The target is a Zn-ribbon domain-containing OB-fold protein from Halobacillus, or possibly one domain of it, with the sequence: MGLTAKYCINCDHTLSTDKYYCPVCFSDRLEEKRLSGRGEIYSFTNIYAVPKPLADQAPYYIVLVDLEEGLRVTARYNGDHVEIGKKVELESIDRRAYYFRPIGARERD

The starting design is an 86-residue minibinder with the sequence: DFDFDFDEDFKDALEEALDLAKELMENLEEMSHDTYQEFIELAFELFAYYERKKKNGEVDDEEEELEKEFNYYLNIIAYFYFNPDD

Co-folded model of the target and the binder:
């Protein structure tokens, strides 16, 4: 399972999937691009007040992940320990929520 | 472009952040990725400052209530960003 993004052919920016036009050059020449799913935690917060659809899943972490391809994404984190700079990899996607886990002690498929 | 001086007016910064969150909730379909990203980064900086203030015993009851309210709106905004039109 891979993380995907939009890629602007005109100016070579990697963009989130919600883009229809490049925000830098305003081109509509966008392609889908598969990303490695690896990055590092830029920032995080605890979620302790949750919307009702997610109440069964609380508490959890929301993280900002700097992907190695240069795109920063908001995601959930399934590790016991969270810290800025921690190396992480995409674990799963549920609908549009990305879930990341630590790169590391165990290899996962 | 949000240049808040957290050291002087943190309670005001909290109130402004909360007002921004409420405005974003009213315009979720118009919220660009860049606007969402700027908001999330502001929110995380605000939480980091709040936690340092709390560790030093410098958070009053109003600031604590404002932070809880802001966290609640942040979660709603993040949920809709992950699940548009759910």
């Amino acid at each position: 399972m891979g993380l995907t993004a939009k890629y602007c052919i005109n100016c070579d920016h990697t963009l989130s999937t919600d883009k229809y036009y490049c925000p830098v050059c305003f081109s509509d020449r966008l392609e889908e691009k598969r990303l490695s799913g690896r990055g590092e935690i830029y920032s995080f917060t605890n979620i302790y007040a949750v919307p009702k659809p997610l109440a069964d899943q609380a508490p959890y972490y929301i993280v900002l992940v700097d992907l190695e391809e240069g795109l920063r994404v908001t995601a959930r984190y399934n590790g016991d320990h969270v810290e800025i700079g921690k190396k992480v990899e995409l674990e799963s996607i549920d609908r549009r929520a990305y879930y990341f886990r630590p790169i590391g002690a165990r290899e996962r498929d | 472009d949000f240049d808040f001086d957290f050291d002087e007016d943190f309670k005001d910064a909290l109130e402004e952040a909360l007002d921004l969150a409420k405005e974003l909730m009213e315009n979720l379909e118009e919220m660009s990725h860049d606007t969402y990203q700027e908001f999330i980064e502001l929110a995380f900086e605000l939480f980091a400052y709040y936690e340092r203030k709390k560790k030093n015993g410098e958070v009053d009851d109003e600031e604590e209530e404002l932070e809880k309210e802001f966290n609640y709106y942040l979660n709603i905004i993040a949920y809709f960003y992950f699940n548009p039109d759910d």

The site lies largely on the target's β-strands, taking in Tyr42 to Ile47, Ile62 to Leu64 and Thr74 to Arg76, together with loop residues Tyr48 to Pro51, Arg95 and Arg96. All structures and effects described here are computed, and none has been confirmed by experiment. Each mutant is made from and compared with the template, the best design so far. The first template is the starting design, which has no reliably predicted position on the target.

The first mutant carries F44Y, in the binder's second helix, and the direction of predicted binding is downward. The change adds a polar hydroxyl to an aromatic ring. Neither the template nor the mutant is placed with confidence, so no particular contact can be blamed.

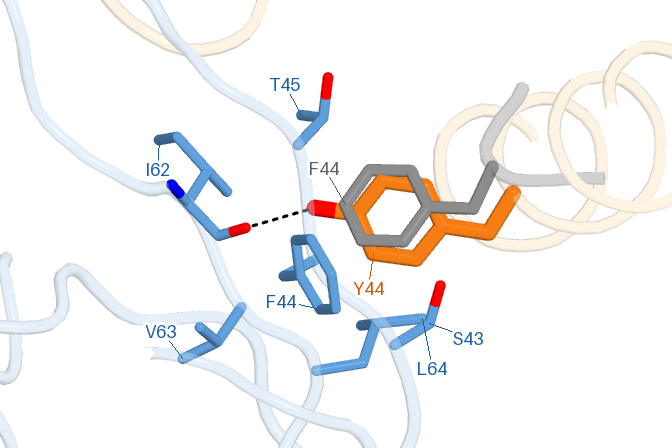
The F44Y change near target Ser43 to Thr45 and Ile62 to Leu64, with the old side chain in gray, the new one in orange and target residues in blue. In every panel, a dashed line is a polar contact in that particular model; the text follows the consensus of the predictions, so the two can differ.

For H33F in the second helix with N71H in the third, the call is that predicted binding stays flat. In this mutant, binder Phe33 rests against target Ser16, and binder His71 forms a hydrogen bond with the backbone of target Asn46. These contacts are plausible but bring no clear advantage, and neither change is kept.

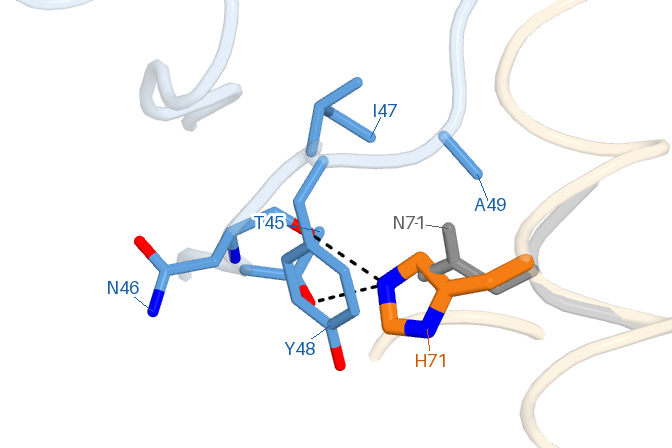
The N71H change beside target residues Thr45 to Ala49.

Modelling I40A with N75H returns essentially unaltered binding. One change trims a hydrophobic side chain on the second helix, and the other replaces an amide with a larger imidazole ring on the third. The binder's position remains uncertain, and the template stands.

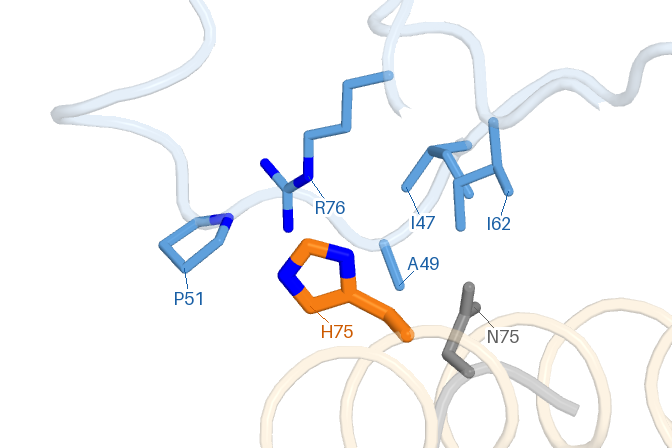
The N75H change with target Ile47, Ala49, Pro51, Ile62 and Arg76.

With D34P and Q37I, predicted binding moves in neither direction. Both changes remove polar groups from the early part of the second helix, and proline also restricts the backbone. Making this stretch less polar yields no dependable arrangement on the target, and the pair is set aside.

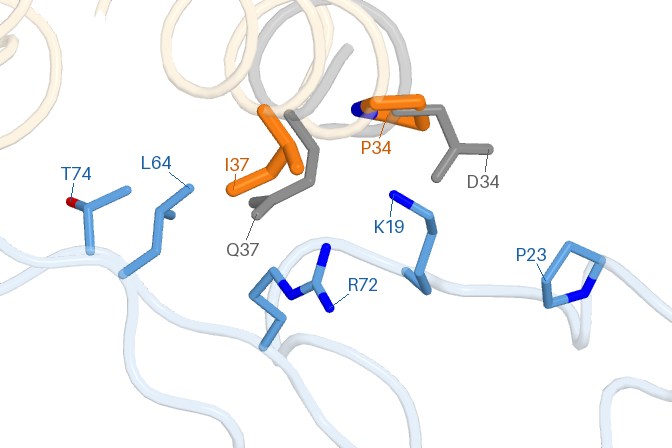
The Q37I and D34P changes with target Lys19, Pro23, Leu64, Arg72 and Thr74.

The call for E67K with N75Q is that modelled binding is level with the template. These third-helix changes reverse a charge and lengthen an amide side chain by one methylene group. The complex is still too uncertain for its contacts to be interpreted, and neither change is retained.

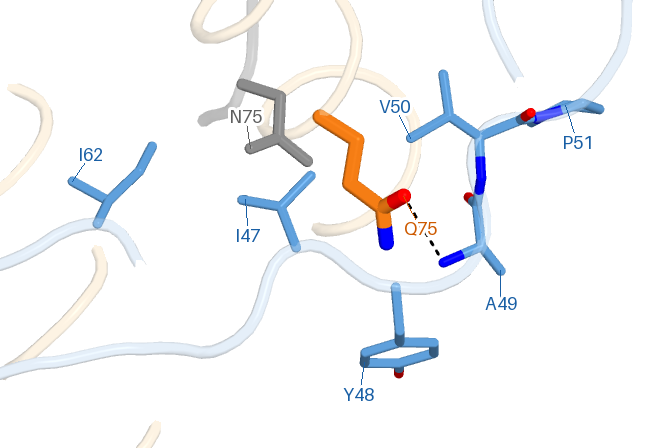
The N75Q change alongside target Ile47 to Pro51 and Ile62.

For I40K with N71I, the prediction is impaired binding. The second helix trades a hydrophobic residue for a charged one, while the third trades a hydrogen-bonding amide for a branched hydrocarbon. Either could be costly, but they come together and without a trustworthy placement, so the cause is unresolved.

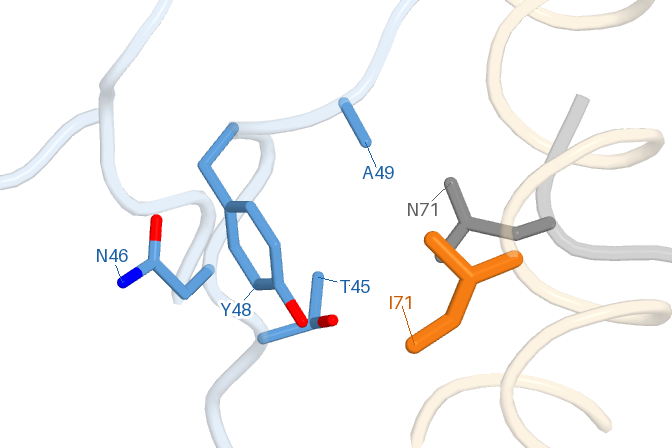
The N71I change near target Thr45, Asn46, Tyr48 and Ala49.

Combining I76M and Y79F produces no real shift in computed binding. On the third helix, methionine offers a more flexible hydrophobic chain, and phenylalanine keeps the ring of tyrosine without its hydroxyl. These conservative changes leave the binder's placement unsettled and are not carried forward.

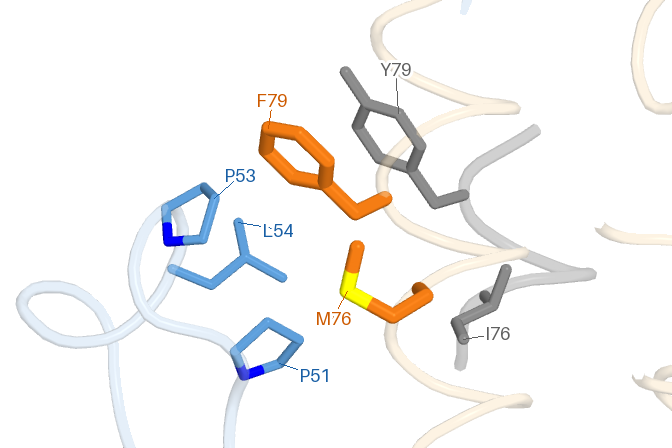
The Y79F and I76M changes with target Pro51, Pro53 and Leu54.

When F44L accompanies I76M, predicted binding is again flat. Here binder Leu44 sits against target Ser43, Phe44, Thr45 and Leu64, and binder Met76 meets target Pro51. Both side chains thus find surfaces to cover, yet the design as a whole gains nothing clear, and the starting design remains the template.

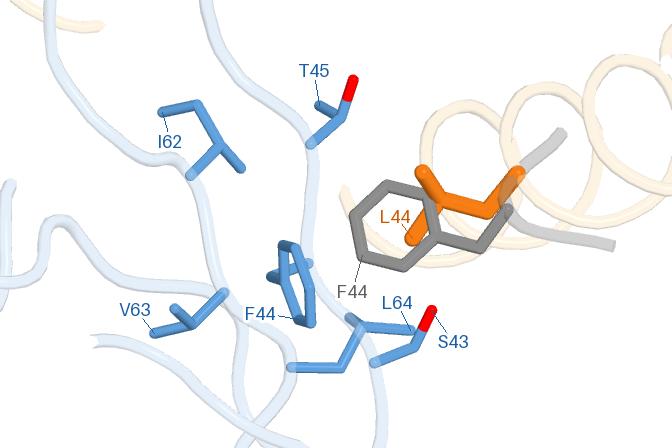
The F44L change facing target Ser43 to Thr45 and Ile62 to Leu64.

Modelling Y36F with I40R gives weaker binding. Both changes lie on the second helix, and no reliable contacts are available to explain the result. Lysine and arginine at binder position 40 have now each appeared in a poorer mutant, whereas alanine appeared in a neutral one. Positive charge may be unwelcome there, although none of these changes is isolated.

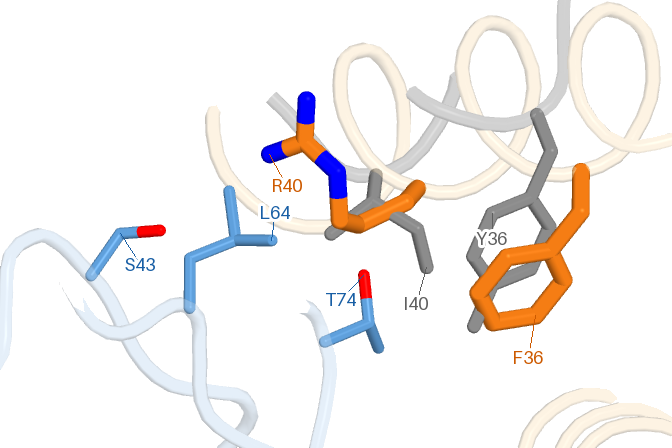
The I40R and Y36F changes with target Ser43, Leu64 and Thr74.

For N75S alone, the direction of predicted binding is sharply upward. The binder now takes a well-defined position, in which its Ser75, on the third helix, hydrogen-bonds to the backbone of target Ala49 and lies against target Val50. A likely reading is that a short side chain lets the helix approach this loop closely. That would fit the lack of improvement in the mutants carrying the larger histidine and glutamine, though each had a second change. Here the credit belongs to a single change, and the N75S mutant becomes the template.

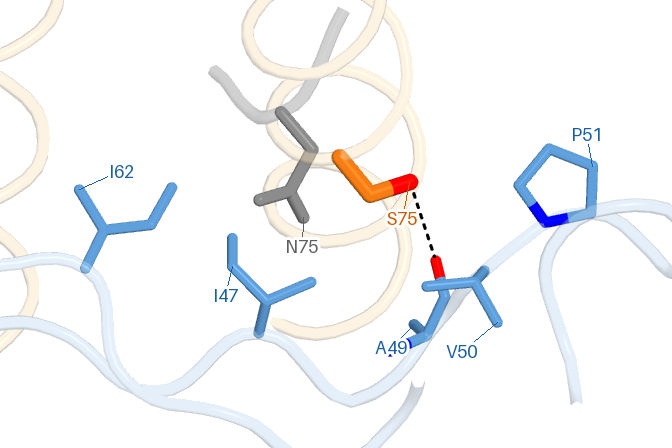
The N75S change with target Ile47, Ala49, Val50, Pro51 and Ile62.

The call for H33R with F44L is that predicted binding is up. Binder Leu44 covers the same strand surface as the phenylalanine it replaces, target Ser43 to Thr45 and Ile62 to Leu64. Binder His33 lay against target Asp18, whereas Arg33 comes close to target Arg96, a pairing of like charges that is not obviously helpful. Elsewhere, binder Ile40 and Tyr81 gain contact with target Thr74, and binder Phe82 with target Arg76.

The smaller leucine may let the helices settle differently against the strands, but its effect cannot be separated from that of Arg33, and it brought no gain earlier alongside I76M. Binder Ser75 also loses its hydrogen bond to target Ala49, which suggests that serine's size may matter more than that bond. Both changes join N75S in the template.

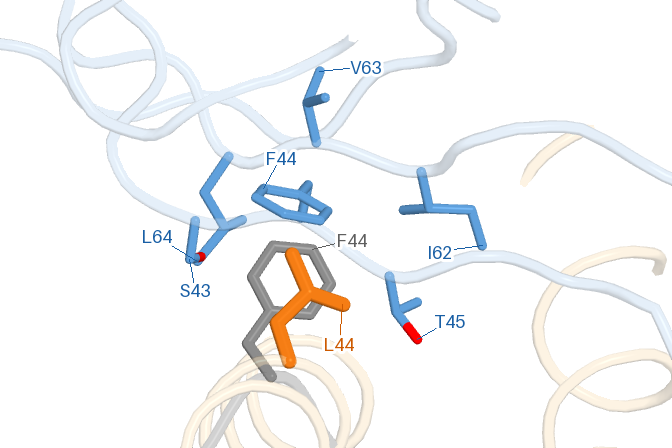
The F44L change among target Ser43, Phe44, Thr45, Ile62, Val63 and Leu64.

For F47D with Y81T, the prediction is poorer binding. On the second helix, binder Phe47 covered target Phe44 and Thr45, while Asp47 touches only the threonine and hydrogen-bonds to it. On the third, binder Thr81 gives up the tyrosine's contact with target Thr74 and bonds to the backbone of target Arg96. Further hydrogen bonds appear elsewhere, but binder Phe82 loses contact with target Ile62 and Ala75, as does binder Glu67 with target Tyr48. The new polar contacts, which must compete with water, apparently do not repay the lost packing. The template keeps both rings.

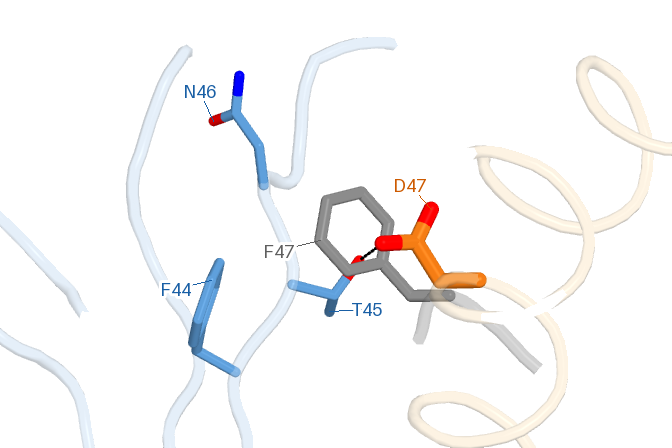
The F47D change beside target Phe44, Thr45 and Asn46.

With E51Y, modelled binding moves neither up nor down. Binder Glu51, on the second helix, had no consistent partner on the target, whereas Tyr51 reaches target Phe44. Hydrogen bonds also appear between binder Arg33 and the backbone of target Arg96, between the backbone of binder Leu44 and target Ser43, and between binder Glu45 and target Tyr42. The contacts do not explain why these additions bring no benefit, and the change is dropped.

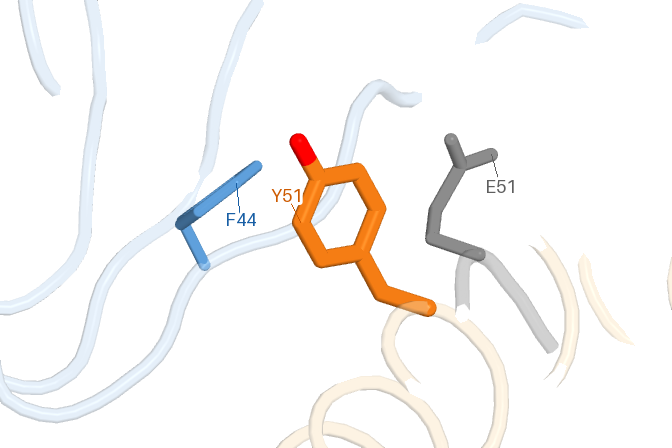
The E51Y change next to target Phe44.

For Q37E with F47Y, both on the second helix, the call is a rise in predicted binding. Binder Glu37 only grazes target Thr74, as the glutamine did. Binder Tyr47 keeps a ring against target Thr45 but no longer meets target Phe44. The hydrogen bonds gained elsewhere are the same ones that accompanied E51Y without benefit, so they are not a sufficient explanation. Added negative charge might suit a site bearing lysine and several arginines, but the contacts neither establish this nor show which change matters. Both enter the template.

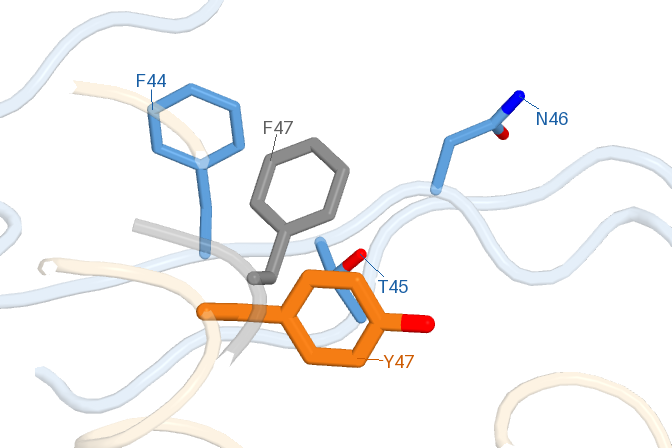
The F47Y change with target Phe44, Thr45 and Asn46.

Modelling A48K with D61K returns about the same binding. Binder Ala48, on the second helix, only brushed target Ser43, while the longer Lys48 hydrogen-bonds to target Tyr42 and lies against it and target Ile84. Binder position 61, on the third helix, makes no lasting contact with the target in either form. The bond from binder Arg33 to the backbone of target Arg96 is lost, which could offset a local gain. The template is unchanged.

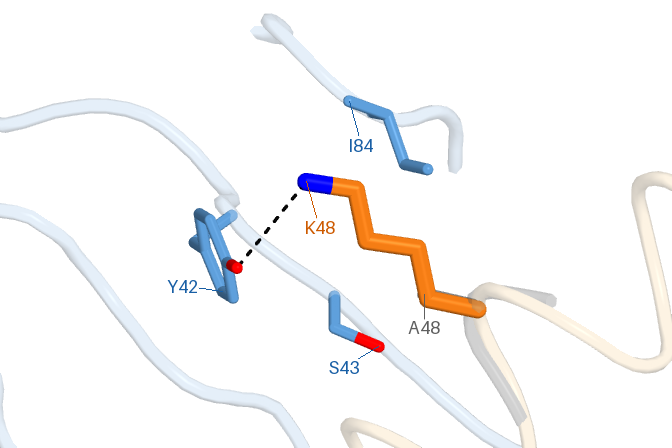
The A48K change near target Tyr42, Ser43 and Ile84.

Pairing A48K with D86Q gives no net movement in predicted binding. Binder Lys48 again bonds to target Tyr42 and reaches Ile84, now resting on Ser43 as well, while the binder's terminal residue 86 has no steady partner before or after. This time binder Arg33 keeps its bond, so the simpler inference from both mutants is that the lysine adds little, perhaps because holding a flexible chain in place costs about as much as its contacts return. Neither change is adopted.

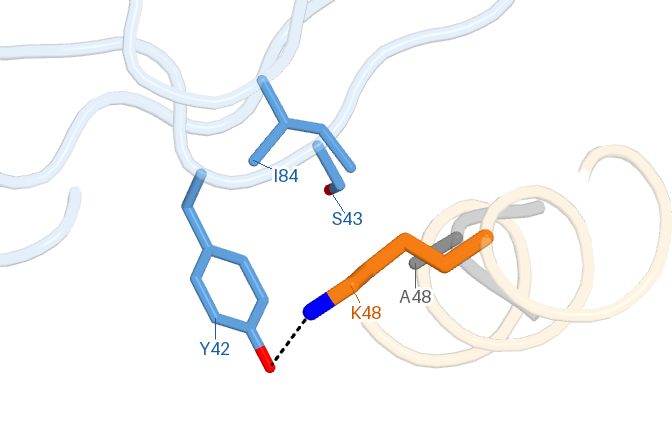
The A48K change in this mutant, drawn with target Tyr42, Ser43 and Ile84.

The call for Y47D with Y72V is that predicted binding is steeply down. In the template, binder Tyr47 rests on target Thr45, and binder Tyr72, on the third helix, spreads across target Ala49, Val50 and Pro51. With both rings removed, the binder can no longer be placed reliably. Valine is probably too short to cover the loop as tyrosine does, but Asp47 also featured in an earlier loss, so neither change can be blamed alone. Both tyrosines stay.

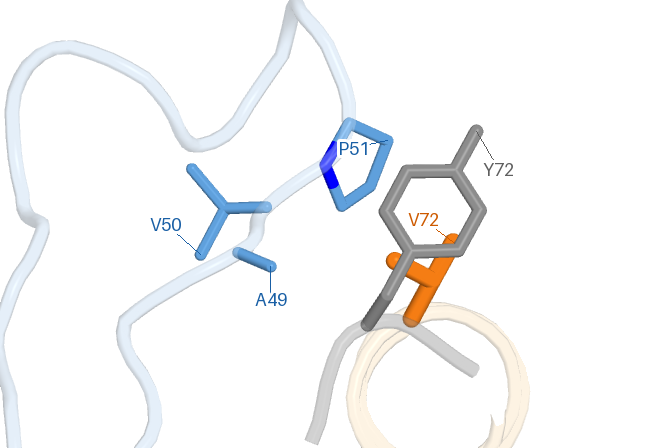
The Y72V change beside target Ala49, Val50 and Pro51.

For E37N with F82V, the prediction is severely impaired binding. Binder Phe82, at the end of the third helix, fitted among target Ile62, Ala75, Arg76 and Ala97, whereas Val82 reaches only target Arg95 and Ala97. Binder Asn37 gains a hydrogen bond and closer contact with target Thr74, and binder Tyr81 engages target Arg96 as binder Arg33 leaves it. Losing the large ring from a mostly nonpolar niche is the likelier cause, though the lost charge at binder position 37 may contribute. The mutant is discarded.

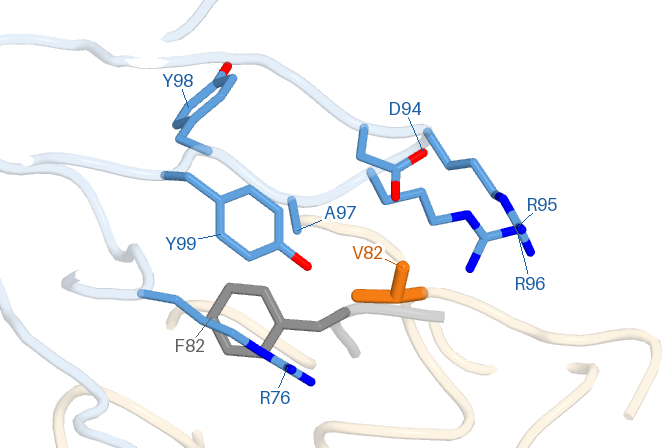
The F82V change with target Arg76 and Asp94 to Tyr99.

The best design overall is therefore the template carrying H33R, Q37E, F44L, F47Y and N75S. It has a confidently modelled interface and is predicted to bind far better than the starting design. Its sequence is: DFDFDFDEDFKDALEEALDLAKELMENLEEMSRDTYEEFIELALELYAYYERKKKNGEVDDEEEELEKEFNYYLSIIAYFYFNPDD

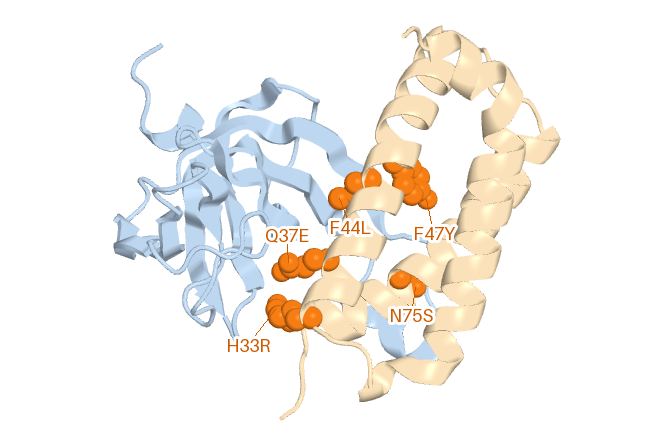
The whole final complex, with the target in pale blue, the binder in pale orange and the side chains that differ from the start as orange spheres.

Taken together, the predictions favor a binder that lays two helices across the target's strands and the loop from Tyr48 to Pro51. The clearest preference is for a small residue, serine, at binder position 75, against target Val50. Around it, binder Tyr72 and Ile76 cover the loop's nonpolar side chains, Asn71 hydrogen-bonds to the target backbone at Asn46, Tyr48 and Ala49, and Leu74 meets target Ile47 and Ile62. Over the strands, the favored design has leucine at binder position 44, a nonpolar residue at 40 and aromatic rings at 47, 81 and 82, although most of this evidence comes from paired changes. Acidic residues complete the modelled interface, with binder Asp34 and Glu45 forming salt bridges to target Lys19 and Arg72, respectively.

In the starting background, the predictions disfavor tyrosine at binder position 44 and, less certainly, positive charge at 40, while later additions at 48 and 51 offer no evident gain. Above all, they argue against trading the interface's aromatic rings for short side chains such as aspartate, threonine or valine, even when new hydrogen bonds appear in exchange.